The target is an ANTAR domain-containing protein from Mycobacteriaceae.

Target sequence: MEGLIAERLTGITEQRAVIEQAKGMLMLIHDIDADQAFELLKWRSQDTNTKLRPLAEQLVAEFRQLSGNALLPSKEVFERRLMTIHQRVDKSKDLATEG

Starting nanobody, numbered sequentially along the chain: QVQLVESGGGLVQPGGSLRLSCAASGFTSSLKVMAWFRQAPGKEREGVSWLLTKVGYTTYVDSVKDRFTISRHNANNTVYLQMNMLKPEDTAIYYCAAAENYGPISDFREYDYWGQGTQVTVSS

Modelled complex:
């Protein structure tokens, strides 16, 4: 019983963590606050019909790669990635949950 | 509950500039997107430029990128479209539109409020 509850709480915490990571990256790159960052994520999710968590996961992965390079990319590079991120989200995995 | 009024249209020579204004009044705090659409004779209404009111993020259709700039005056809820390097292909009725909810931004059916339109004619 306690092991199952702990696994569920860990899953919920990890989901919130990736969305908060994406918000943090957007806050820094676009010089916006947390509420605005969440609005930007919601907009991309709803504009592209892409679920929020998979979108956030892909955003974190791509922005980490961009920021981990020896050269710091311009804000415009991050913006172009944000605008097209949904094209690189694996929607077949999302449909498996029928969510 | 929201009213949009466009102004600034007119006749201009190719290469010229115009600045359109869209004054929004009423319960504007509910708006999430403000946009400019245009409709040329015999064509469908198409999106031109978008502003996310809660974020300040702007985006454009490719054909006007680098020539058009959407902006907002925060104090009076007026949205502007600065149109530079105008071409005959830009001739259309330009509409201000607004939405209370996010959706596909290029789909004119997703917009709740519309202005009356202002004519822009680019010809020599």

All structures and changes in binding described here come from computational assessment of predicted interfaces, not from measurement.

## Variant 1

The mutation S106->A removes a hydroxyl from a binder CDR3 residue that has no lasting contact with the target. It is predicted to be harmless, with no real gain, so the starting design remains the incumbent. Alanine makes no stable contact either, which probably explains the indifference.

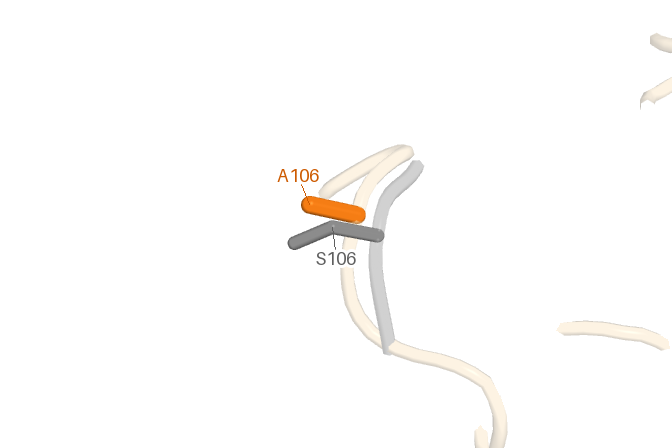
S106->A, with the old side chain gray and the new one orange; target residues, blue in other close-ups, are too distant to appear. Throughout, dashed lines are the polar contacts of just the one model drawn; the text counts only contacts that most of the models share.

## Variant 2

L52->F + I105->L alters two binder residues that rest against target W43; I105 also touches target D47 and forms a backbone hydrogen bond with it. The pair is predicted to be very harmful. No reliable binding arrangement emerges. Either the larger ring or the shifted branching may fit poorly beside W43.

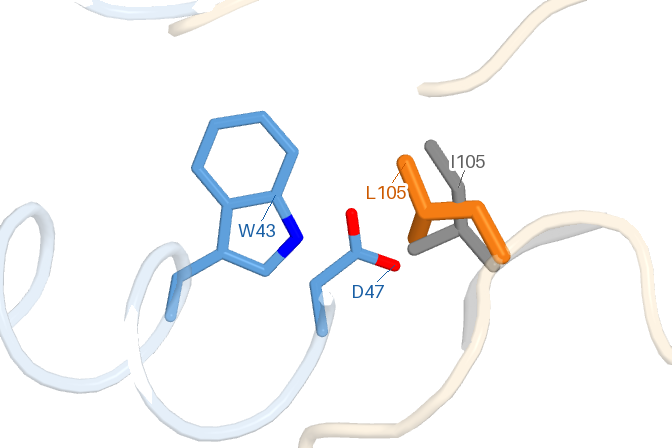
I105->L, laid onto the incumbent's pose, with target W43 and D47.

## Variant 3

Y102->D + I105->R puts two charges into CDR3. Binder Y102 hydrogen-bonds to target E39 and lies against K42, W43 and Q46, while I105 meets target W43 and D47. The prediction is strongly harmful, and the binder cannot be placed with confidence. Charged groups are plausibly poor substitutes for the nonpolar surfaces covering the tryptophan.

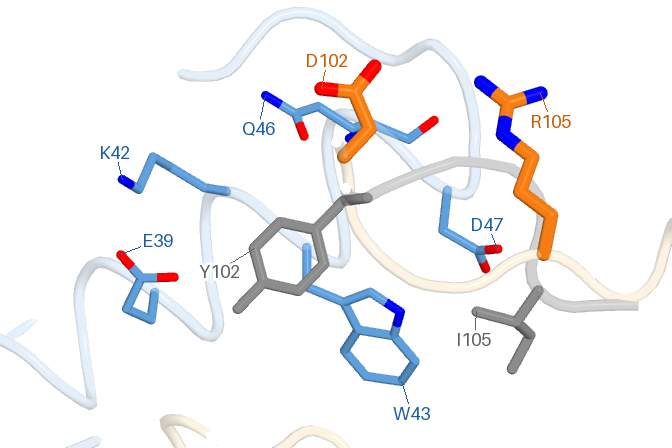
Y102->D + I105->R, overlaid on the incumbent's pose, with target E39, K42, W43, Q46 and D47.

## Variant 4

In L52->Y + Y102->H, both original residues touch target W43, and the tyrosine also bonds to target E39. This combination is predicted to do severe harm, leaving the complex poorly defined. Histidine may be too short to reach E39, or the new tyrosine may crowd W43.

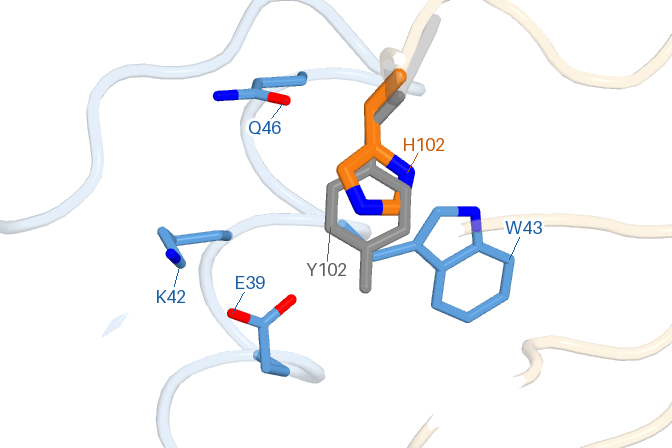
Y102->H, superimposed on the incumbent's pose, with target E39, K42, W43 and Q46.

## Variant 5

L52->I + V55->Q + I105->V changes the binder's aliphatic contacts with target W43, I32 and D47. Together the mutations are predicted to be very harmful. Without a dependable pose, the cost of polar glutamine beside I32 cannot be separated from that of the two conservative substitutions.

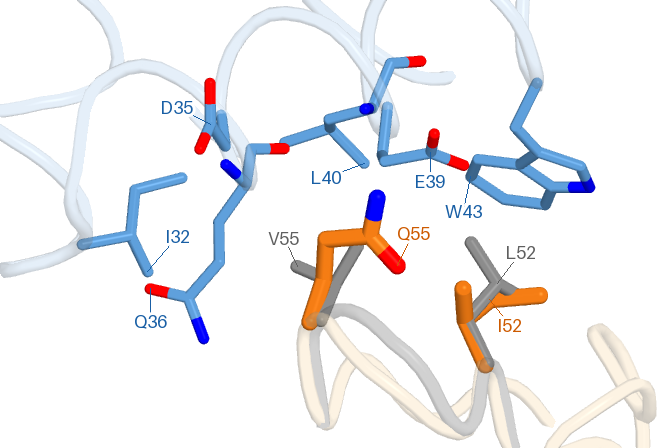
V55->Q + L52->I, laid onto the incumbent's pose, near target I32, Q36, L40 and W43.

## Variant 6

K54->W + Y102->K replaces a lysine that has a backbone hydrogen bond to target Q36, along with the tyrosine spanning target E39, K42, W43 and Q46. The variant is predicted to be harmful, and its placement is uncertain. Lysine at binder position 102 gives up the ring and may be repelled by target K42.

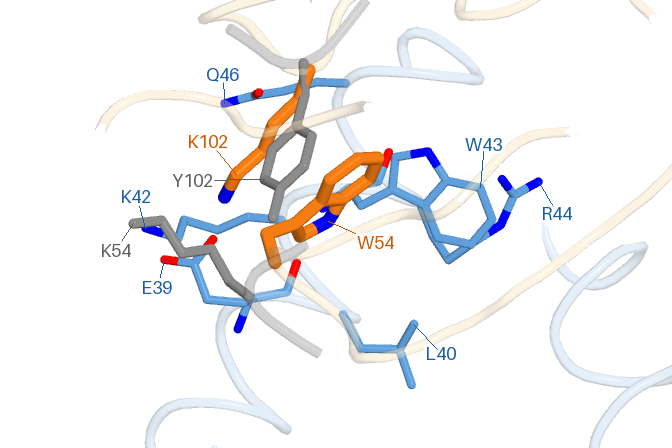
Y102->K + K54->W, overlaid on the incumbent's pose, near target E39, K42, W43 and Q46.

## Variant 7

Y57->W + Y102->K + I105->W changes three binder neighbours of target W43, of which Y57 also touches target L40, E79 and M83. The predicted effect is harmful. No convincing complex forms, perhaps because two bulky indoles are hard to accommodate, or because the ring at 102 is again missing.

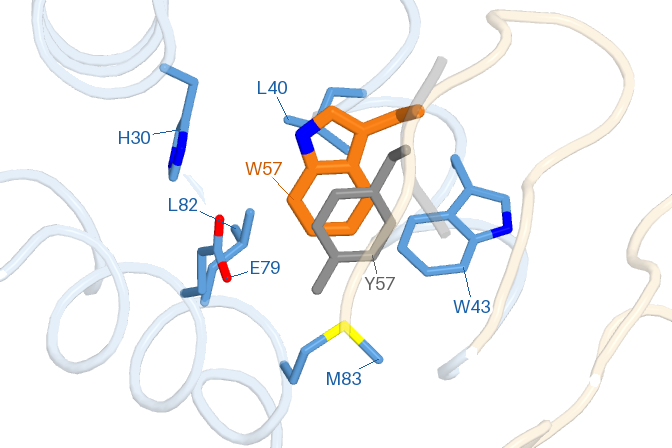
Y57->W among target H30, L40, W43, E79, L82 and M83.

## Variant 8

T59->Y enlarges a CDR2 residue that only grazes target M83. The mutation is predicted to be helpful, and this variant becomes the incumbent. The tyrosine lies against target E79 and M83, and binder framework residue D62 gains a salt bridge to target R80. The ring apparently spans a gap that threonine cannot, and may settle the neighbouring framework against this helix.

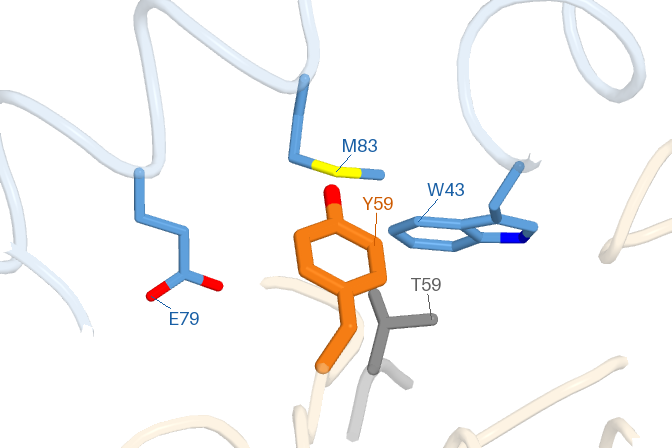
T59->Y with target W43, E79 and M83.

## Variant 9

Y57->F + Y59->N + P104->V acts on two loops. In the incumbent, Y57 touches target H30, L40 and W43, Y59 covers target E79 and M83, and P104 skims target Q46 and D47. The result is predicted to be very harmful. Binder F57 still packs extensively and V104 stays peripheral, but N59 keeps only M83, and the D62 salt bridge disappears. Shortening residue 59 is a likely cause, although it is not isolated.

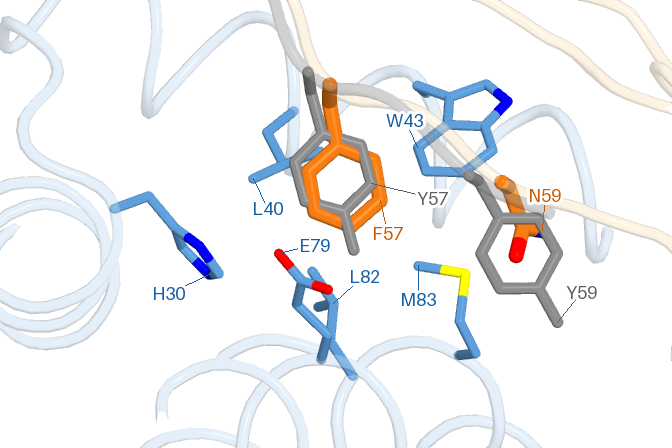
Y57->F + Y59->N with target H30, L40, W43, E79, L82 and M83.

## Variant 10

K54->R + G103->F + P104->R replaces the lysine bonded to target Q36 and two CDR3 residues that merely brush target Q46 and D47. The set is predicted to be helpful, and all three pass into the incumbent.

Binder R54 makes only glancing contact, but F103 rests on Q46 and R104 forms a backbone hydrogen bond to D47. Binder Y102 gains backbone hydrogen bonds to both of these target residues, while I105 stops packing against D47. Replacing flexible glycine and constrained proline may let the loop align better with the helix, though no single mutation can take the credit.

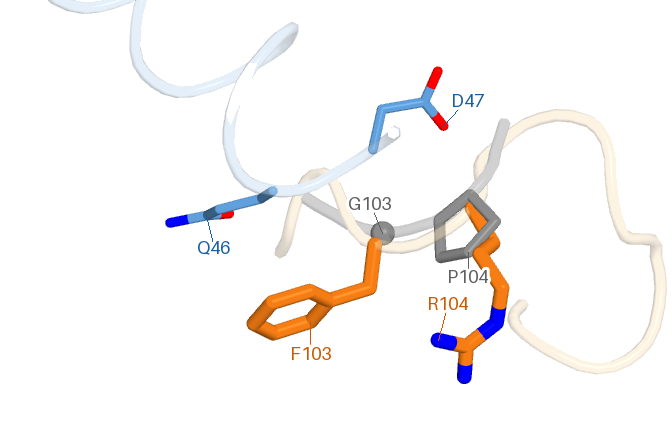
G103->F + P104->R with target Q46 and D47.

## Variant 11

V55->P + Y57->I + I105->P affects the valine against target I32, Q36 and E39, the tyrosine against H30, L40 and W43, and the isoleucine against W43 and D47. Severe harm is predicted, with no trustworthy pose. Proline restricts the backbone and lacks an amide hydrogen, so it could distort either loop, and losing the ring at 57 may add to the cost.

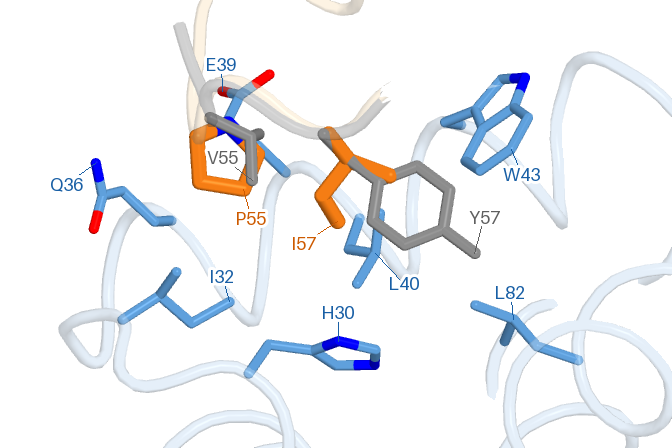
Y57->I + V55->P, laid onto the incumbent's pose, near target H30, I32, Q36, L40 and W43.

## Variant 12

L52->Y + I105->T brings hydroxyl groups to two binder positions that make nonpolar contact with target W43. It is predicted to be highly harmful. Y52 still touches W43 and T105 adds a hydrogen bond to target D47, but the binder loses the D62 salt bridge and the R104 backbone bond. The new polar contact seems not to repay the wider disturbance.

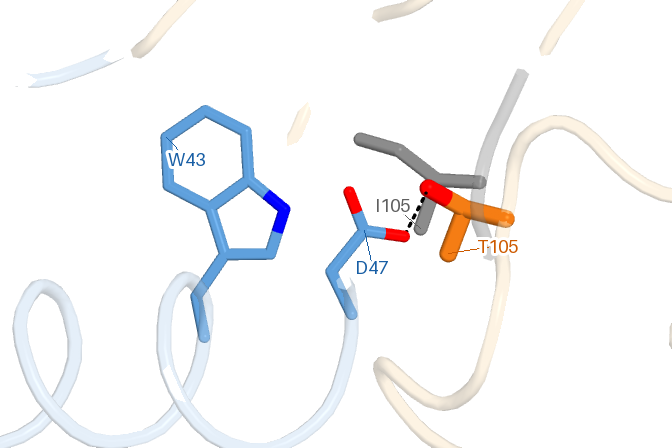
I105->T with target W43 and D47.

## Variant 13

K32->E + Y59->M reverses a CDR1 charge near target K42 and replaces the ring resting on target M83. The pair is predicted to be very harmful, and no binding mode is well supported. Glutamate should in principle relieve repulsion, so either the loss of tyrosine outweighs that benefit or binder K32 has a role the contacts do not reveal.

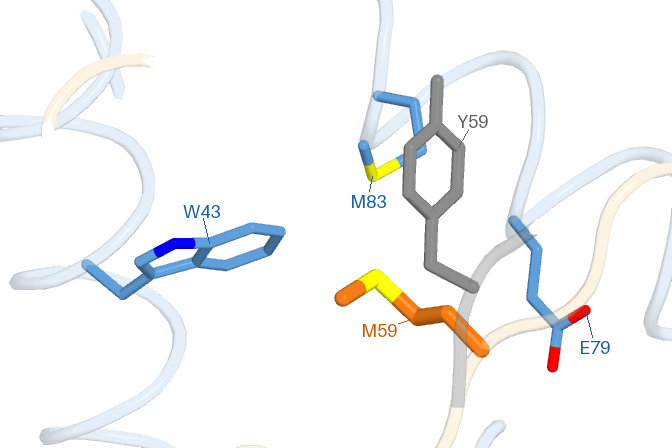
Y59->M with target W43, E79 and M83.

## Variant 14

L52->I + R54->F + V55->I is confined to CDR2, where L52 meets target W43, R54 brushes target Q36 and E39, and V55 touches those two and I32. The predicted outcome is strongly harmful, with the pose unresolved. Preserving hydrophobicity may not suffice if this loop needs particular side-chain shapes.

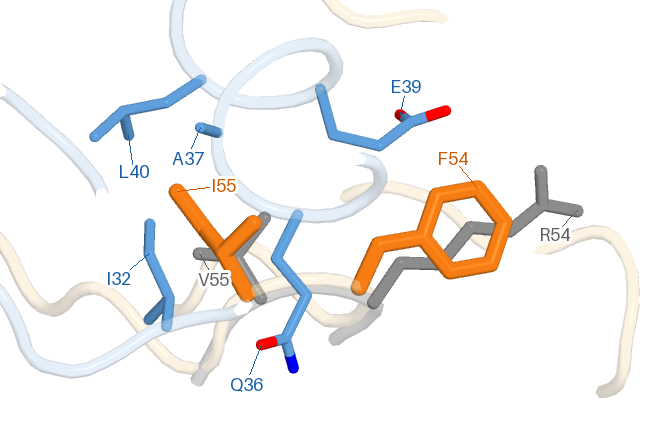
V55->I + R54->F, overlaid on the incumbent's pose, with target I32, Q36, A37, E39 and L40.

## Variant 15

S29->F + I105->V changes a CDR1 serine with no persistent target contact and trims the isoleucine touching target W43 and D47. Predicted to be helpful, the pair enters the incumbent. F29 also lacks stable contact. V105 keeps the backbone bond to D47 but leaves W43, which binder Y59 now reaches. A small repacking may be responsible, though the contacts do not show which mutation matters. Valine at 105 is evidently acceptable here, despite its presence in variant 5.

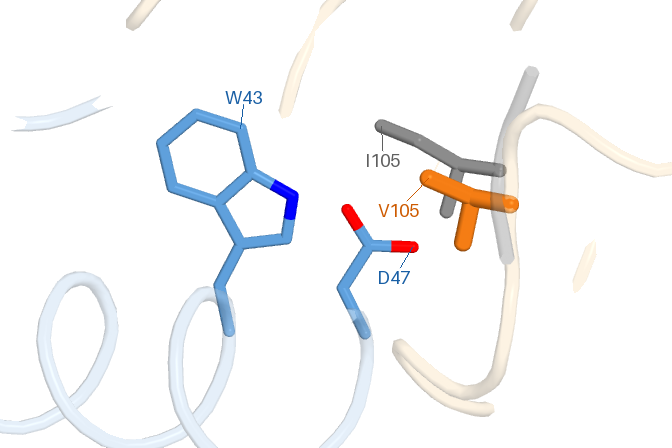
I105->V with target W43 and D47.

## Variant 16

K32->T + N101->V + F103->L removes the positive charge near target K42 and changes two neighbours of target Q46, one marginal and one packed against it. The trio is predicted to be very harmful and yields no credible placement. Leucine may cover Q46 less well than a flat ring, and removing the like charge again brings no rescue.

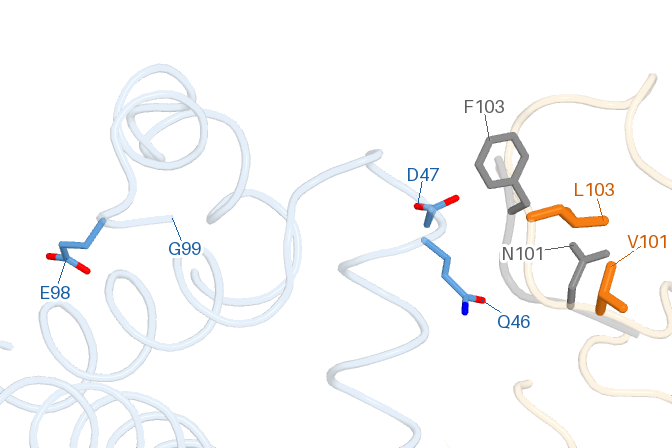
F103->L + N101->V with target Q46, D47, E98 and G99.

## Variant 17

F103->H + R104->T replaces the ring on target Q46 and the arginine whose backbone bond involves target D47. A large harmful effect is predicted. Both contacts survive, while in CDR2, V55 loses target L40 and Y57 trades target E79 for L82. The local contacts do not explain the result, but these distant changes suggest that the binder shifts.

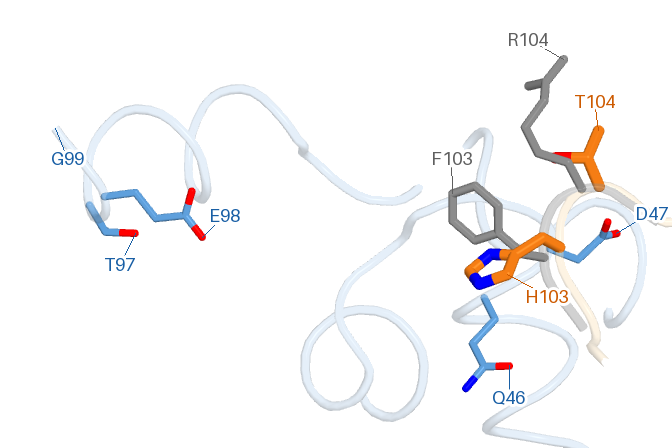
R104->T + F103->H with target Q46, D47, T97, E98 and G99.

## Variant 18

L52->M + F103->L exchanges the hydrophobic side chains on target W43 and Q46 for others. The variant is predicted to be very harmful. Each new residue retains its partner, yet binder V55 loses target Q36 and binder Y59 loses W43. Shape at one or both mutated positions probably influences how the rest of the interface seats.

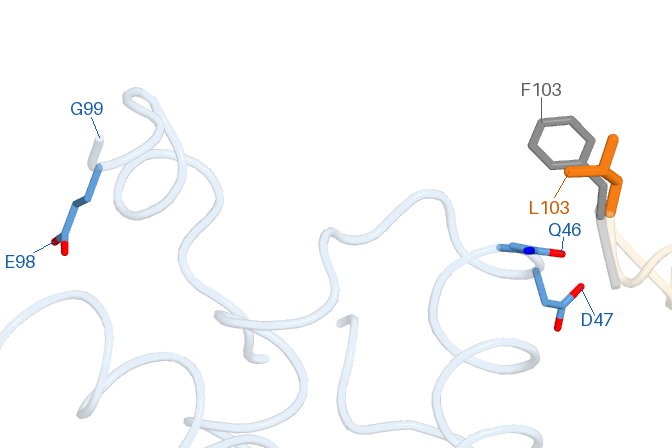
F103->L with target Q46, D47, E98 and G99.

## The resulting interface

The best design is variant 15, which carries S29->F + K54->R + T59->Y + G103->F + P104->R + I105->V. It is predicted to bind far better than the starting nanobody, with moderate confidence in the modelled interface.

Final sequence: QVQLVESGGGLVQPGGSLRLSCAASGFTFSLKVMAWFRQAPGKEREGVSWLLTRVGYTYYVDSVKDRFTISRHNANNTVYLQMNMLKPEDTAIYYCAAAENYFRVSDFREYDYWGQGTQVTVSS

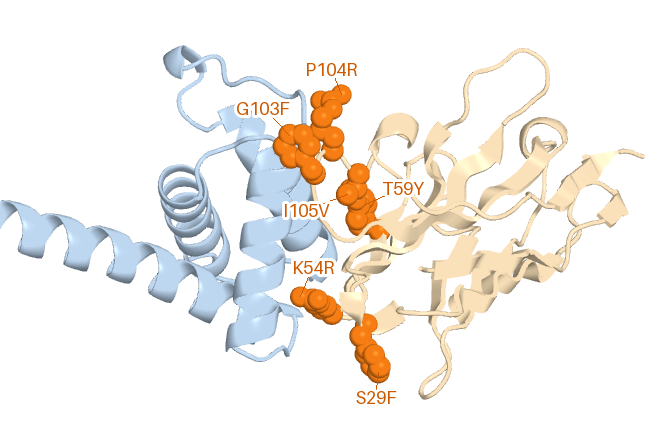
The final complex, with the target pale blue, the binder pale orange and side chains that differ from the start as orange spheres.

The predictions favor a binder that surrounds target W43 with leucine at 52 and tyrosines at 57, 59 and 102, while a compact valine at 55 meets target I32, Q36, E39 and L40. Binder Y59, the only gain traced to a single mutation, also reaches target M83 and is accompanied by the salt bridge from binder D62 to target R80. In CDR3, they favor Y102 bonded to target E39, phenylalanine at 103 against target Q46, and backbone hydrogen bonds to target D47 through Y102, R104 and a small aliphatic residue at 105.

They disfavor every tested combination that replaces binder K32, L52, V55, Y57 or Y102, or that removes Y59 or F103 once present. Because those mutations come in groups, each individual warning is provisional. Overall, the predictions favor building out positions that only graze the target while preserving the established CDR2 packing and Y102.